Scientist: The target is the UPF0201 protein Mvol_0153 from Methanococcus voltae: MIINLRAFLKPTESYEKVAKAITNIFPDAELTLKDGKYVLGTAKNINVFKKLLRTQEILDTGRMVLERGVSDNLTKFYINKQAAFSKMLNFDKDVHGGIKVSILIDENDEENFEKYAKLTGVEDEKDINPVLYHIIKDIAPKTKNGYIINEDEL

The starting design is a 93-residue minibinder: MDEYFQELVFDLTDLFFDFKGKKLGMNLKKEDGKLTIIVMLGRRRLVEIDYDPEKGIFDVRYFKKKKEIDSVEINENELDKIVEFVKKYIKEN

How does it sit?

Colleague: Its first helix lies across target strand residues including N4, R6, K34, K76 and K100. Its first strand makes backbone hydrogen bonds to the target's loop at S71 and N73, and packs against target I2, L74 and L104. All structures here are predicted, and effects on binding are judged from those models, not measured.

Scientist: Binder E3, in the helix, rests against target K34. What does E3Q do?

Colleague: It probably comes out behind in the prediction. Glutamine keeps the contact, but may miss the attraction of a negative charge to the lysine.

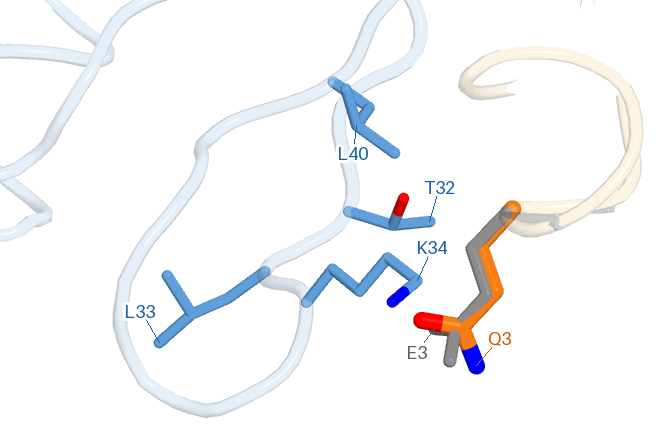
E3Q near target T32, K34 and L40, with the old side chain gray, the new one orange and the target blue. Only one of the repeated predictions is pictured each time, with dashes for its possible hydrogen bonds; the discussion ignores those that don't recur across predictions.

Scientist: What about K23L with G42D? Both binder loop residues graze target D72, and K23 also grazes K126 and D127.

Colleague: That mutant falls far behind, with no reliable binding pose predicted. Removing a positive charge and adding a negative one near aspartates may be unfavorable, though the two effects can't be separated.

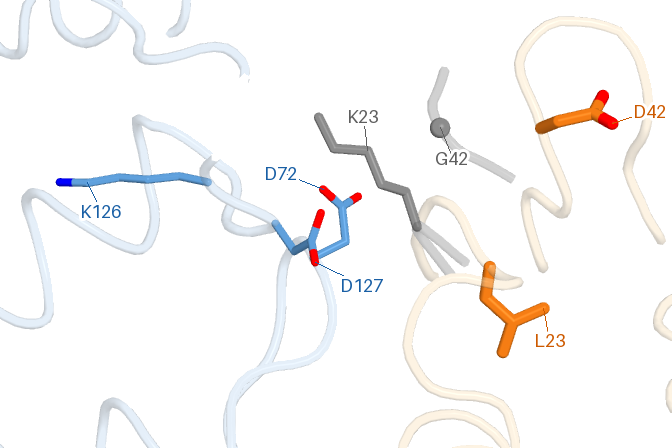
K23L and G42D overlaid on the earlier pose, near target D72, K126 and D127.

Scientist: Binder F10 packs against target N4, L5, R6 and K100. How does F10Y fare?

Colleague: It comes out far behind in the prediction, without a dependable pose. The site may have no room for the added hydroxyl.

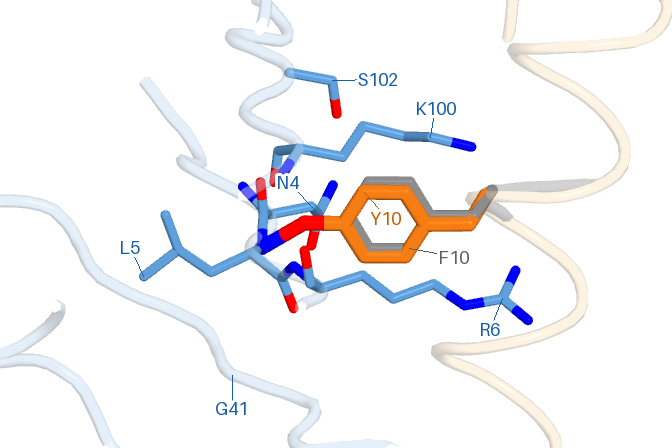
F10Y among target N4, L5, R6 and K100.

Scientist: And F10M, at the same site?

Colleague: The prediction puts it ahead, so it becomes the current lead. Methionine keeps those contacts, reaches target S102 and gains a backbone hydrogen bond to K100. A flexible chain probably fits here better than a rigid ring.

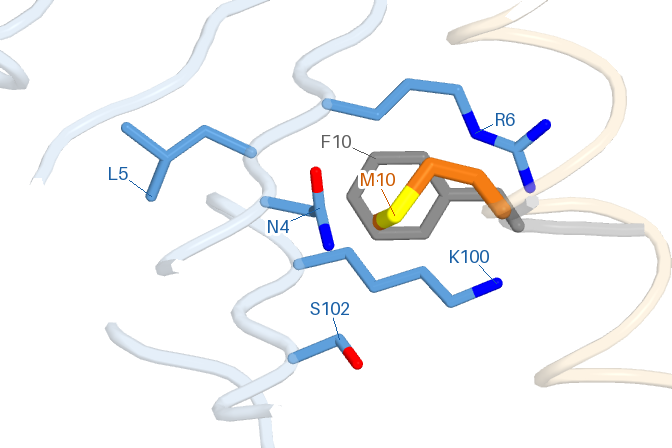
F10M among target N4, R6, K100 and S102.

Scientist: Binder T13, a helical turn along, touches target K76. What happens with T13F?

Colleague: It lands far behind, and the prediction finds no convincing pose. A large ring probably crowds this face of the helix.

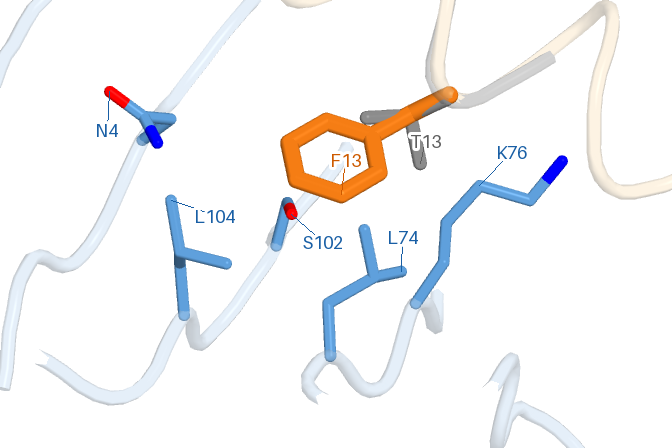
T13F overlaid on the earlier pose, near target L74, K76 and S102.

Scientist: Binder Y4 leans on target K34. How about Y4W?

Colleague: Far behind in the prediction. Tryptophan finds no stable contact. Binder M1 and E3 gain contacts, but M10 loses target L5 and its hydrogen bond to K100, suggesting that the helix shifts.

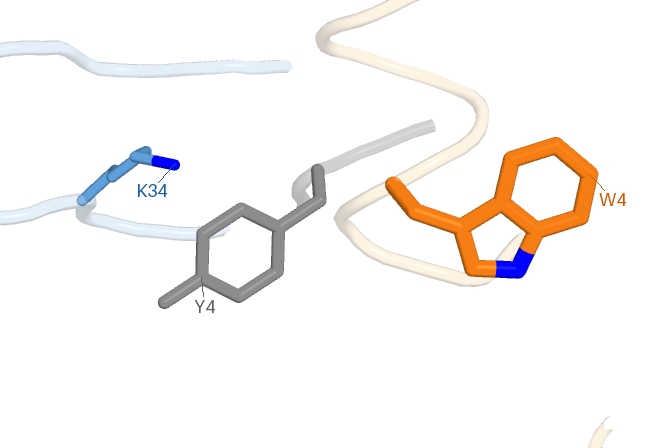
Y4W beside target K34.

Scientist: Take E7K with L24Y. Binder E7 forms a salt bridge with target K34, and L24 bonds through its backbone to target S71.

Colleague: The pair comes out well behind in the prediction. Y24 keeps the backbone bond, while K7 loses the salt bridge and sits near the target's positive R6. Repulsion is a likely cause, though the tyrosine could contribute.

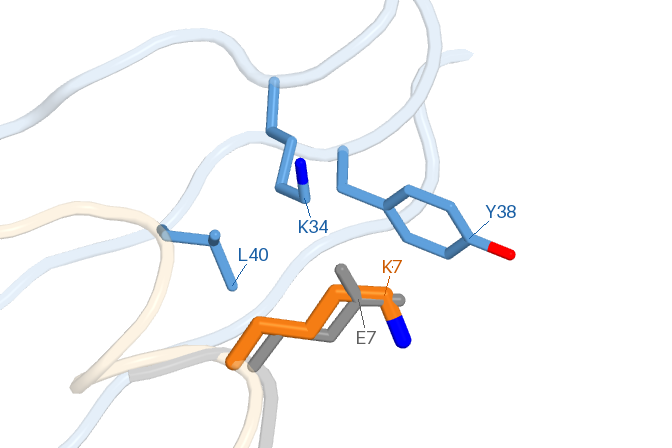
E7K near target K34, Y38 and L40.

Scientist: Binder N27, on the strand, hydrogen-bonds to target N73. What does N27H change?

Colleague: It finishes about level in the prediction, and the current lead stays. Histidine only brushes target N73 and E110, so that hydrogen bond seems dispensable.

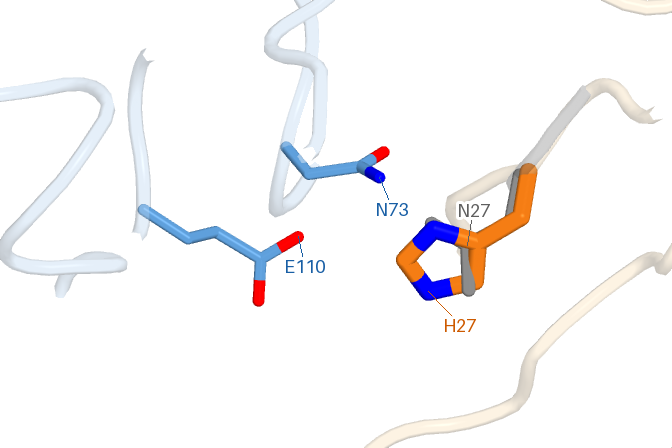
N27H near target N73 and E110.

Scientist: Its neighbor M26 packs on target L74 and L104, with a backbone bond to N73. And M26H?

Colleague: The prediction leaves it far behind. Those contacts all persist, so they don't explain the drop. A polar ring may simply be a poor partner for two leucines.

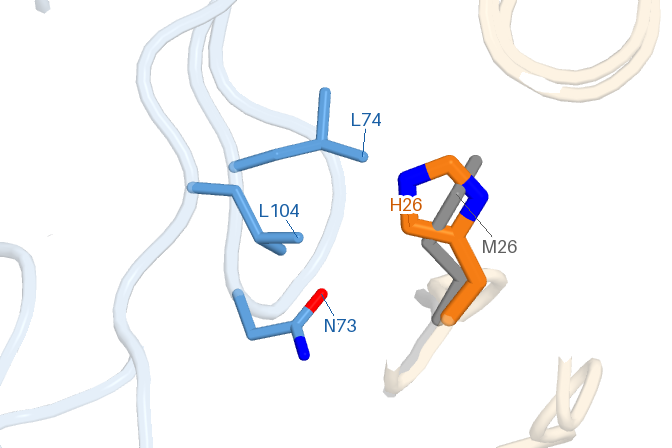
M26H beside target N73, L74 and L104.

Scientist: Suppose M10F is paired with N27Q. Binder M10 sits among target N4, L5, R6, K100 and S102, and N27 bonds to target N73.

Colleague: That comes out a long way behind in the prediction. Phenylalanine gives up S102 and the hydrogen bond to K100, and glutamine holds no lasting contact. This fits the earlier preference for methionine, although Q27 may share the cost.

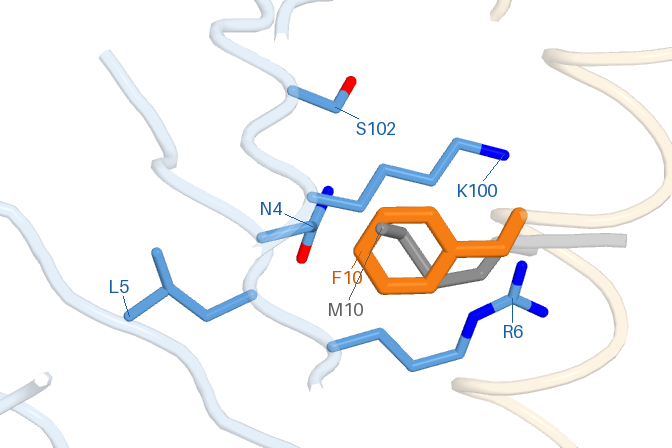
M10F among target N4, R6, K100 and S102.

Scientist: What of T13W with K23H? Binder T13 lies against the target, and K23 skims target D72 and D127.

Colleague: Far behind, with no trustworthy pose predicted. Crowding at position 13 would match the phenylalanine result, but the histidine isn't tested alone.

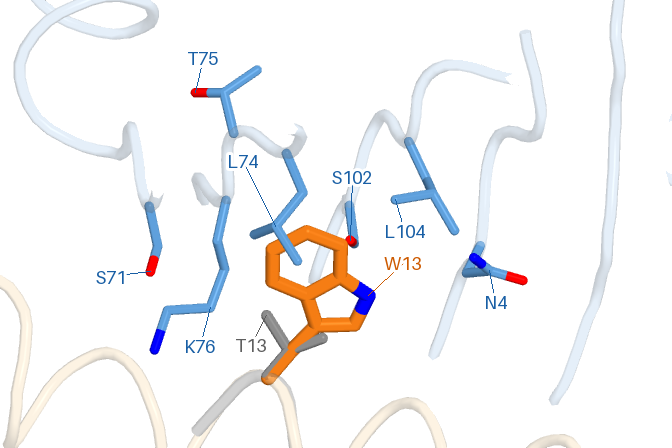
T13W overlaid on the earlier pose, near target L74, K76 and L104.

Scientist: Binder L28, on the strand, touches target L104. How does L28F do?

Colleague: It trails by a wide margin in the prediction. The ring touches both target I2 and L104, so lost contacts aren't the explanation. Its shape may fit poorly.

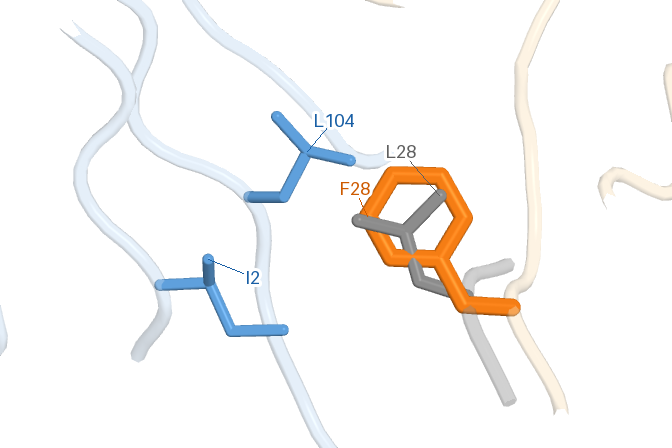
L28F beside target I2 and L104.

Scientist: In the current lead, binder Q6 rests on target T42. What about Q6L?

Colleague: This one comes out ahead in the prediction and is carried forward. Leucine covers target L40, G41 and T42, a patch that probably suits a nonpolar side chain better than an amide.

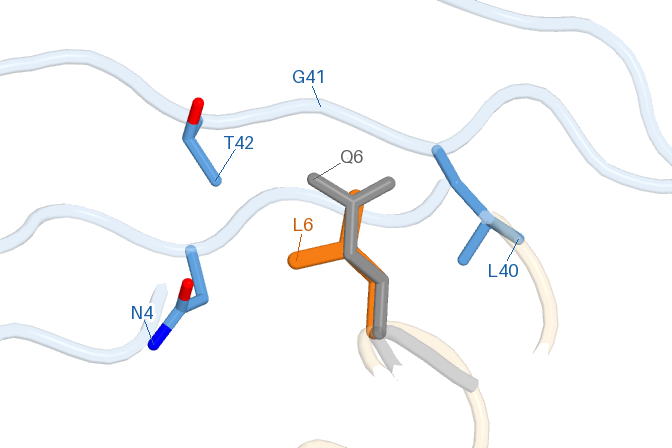
Q6L against target L40, G41 and T42.

Scientist: Now V9Q with T13V. Binder V9 hardly reaches target N4, and T13 currently packs on target L74.

Colleague: Together they move ahead in the prediction, giving a new current lead. Q9 hydrogen-bonds to target N4, and V13 contacts L74 and K76, though binder positions 6, 10 and 26 each lose a contact. Valine is about threonine's size but nonpolar, which may suit L74. Either substitution could be helping.

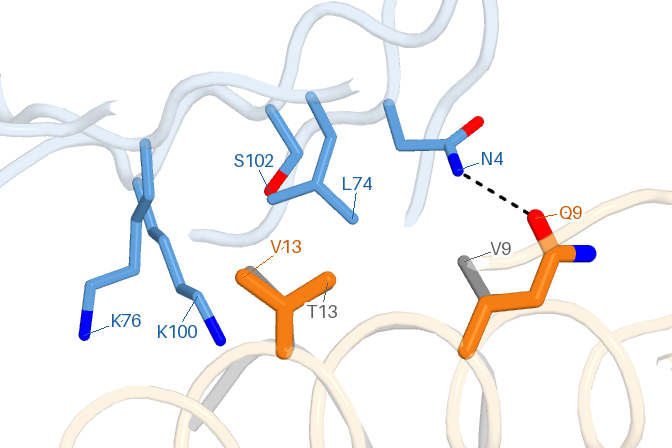
T13V and V9Q near target N4, L74 and K76.

Scientist: Consider Y4N, L6I and F17L together. Binder Y4 touches target K34, L6 touches target N4, L40 and G41, and F17 touches target G69 and K76.

Colleague: The prediction places this mutant ahead, and all three are kept. Binder N4 hydrogen-bonds to K34, I6 packs on target N4 and T42, and L17 retains K76. Binder M26 also regains target L74. Shedding two rings may let the helix settle, but no single substitution can take the credit.

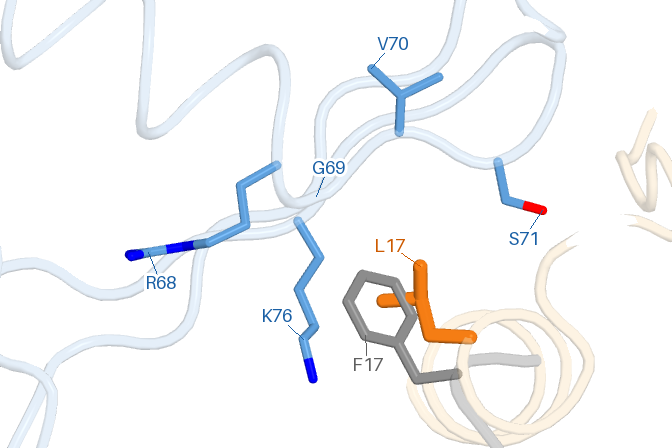
F17L near target G69, S71 and K76.

Scientist: Binder Q9 has that hydrogen bond to target N4. What if Q9V restores the valine?

Colleague: It comes out behind in the prediction. Valine scarcely reaches the asparagine and cannot make that bond, and the packing of binder I6 and M10 shifts. This suggests glutamine contributes in its own right.

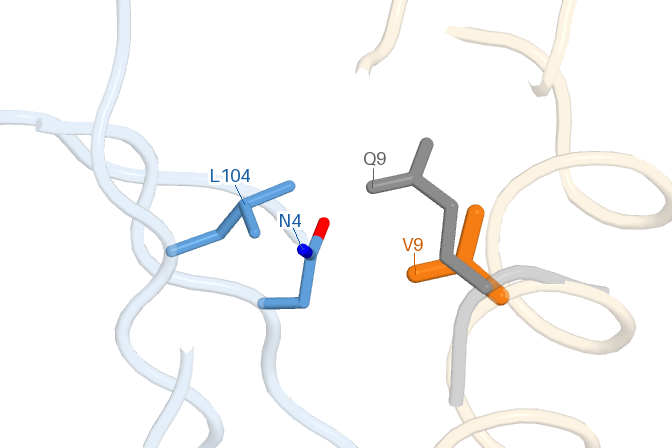
Q9V near target N4 and L104.

Scientist: How about E7K, V13Y and K23Q? Binder E7 now has salt bridges to target R6 and K34, bonds to Y38 and packs on L40. V13 touches target L74 and K76, while K23 pairs with target D124 and rests on D127.

Colleague: That mutant ends up far behind, with no credible pose predicted. Charge reversal at 7 and bulk at 13 are both plausible causes, given the earlier mutants.

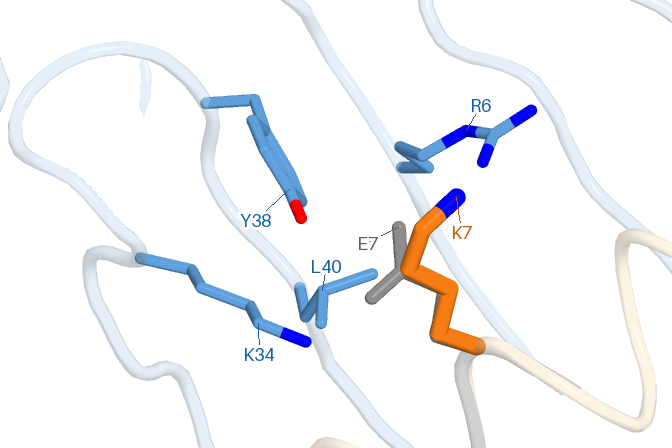
E7K overlaid on the earlier pose, near target R6, K34 and Y38.

Scientist: And K23S alone, at the binder lysine that meets target D124 and D127?

Colleague: It comes out roughly even in the prediction, so the current lead stands. Serine just grazes target D72, suggesting that the salt bridge adds little.

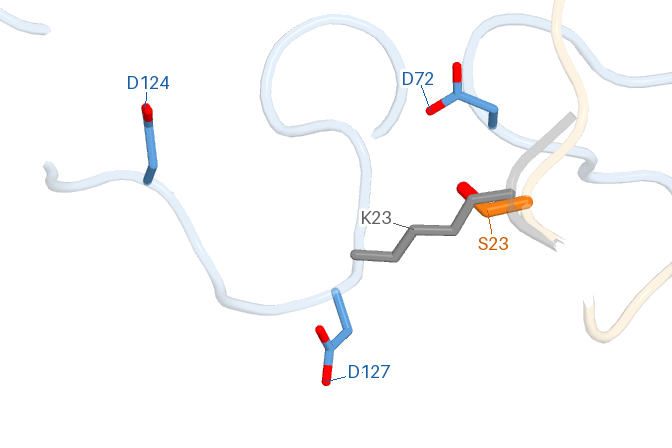
K23S near target D72, D124 and D127.

Scientist: Which design is best overall?

Colleague: The one carrying Y4N, Q6I, V9Q, F10M, T13V and F17L relative to the start. It comes out far ahead of that design in the prediction, with a confidently modelled interface.

Its sequence is: MDENFIELQMDLVDLFLDFKGKKLGMNLKKEDGKLTIIVMLGRRRLVEIDYDPEKGIFDVRYFKKKKEIDSVEINENELDKIVEFVKKYIKEN

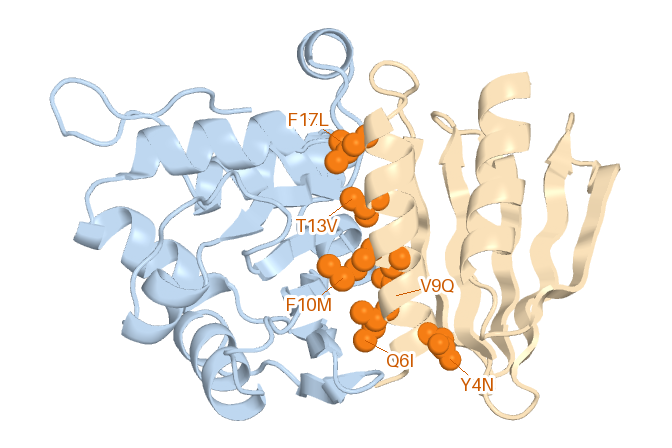
The final complex, with the target pale blue, the binder pale orange and side chains that differ from the start as orange spheres.

Scientist: So what does this target want from a binder?

Colleague: The predictions favor a helix with acidic residues facing the target's positive charges: binder E7 toward R6 and K34, D11 toward R6, and D14 toward R6, K76 and K100. Among them, they favor methionine at binder position 10, a branched nonpolar residue at 6, a small one at 13, and glutamine at 9 to bond with target N4. Binder N4 and L17 fit too, though they are only tested in combination.

On the binder's strand, the models keep backbone bonds from positions 24 and 26 to target S71 and N73, and favor M26 and L28 against the hydrophobic patch around target L104. Serine at binder position 23 and histidine at 27 are tolerated. The predictions argue against lysine at 7, tryptophan at 4, histidine at 26, and aromatic rings at 10, 13 or 28.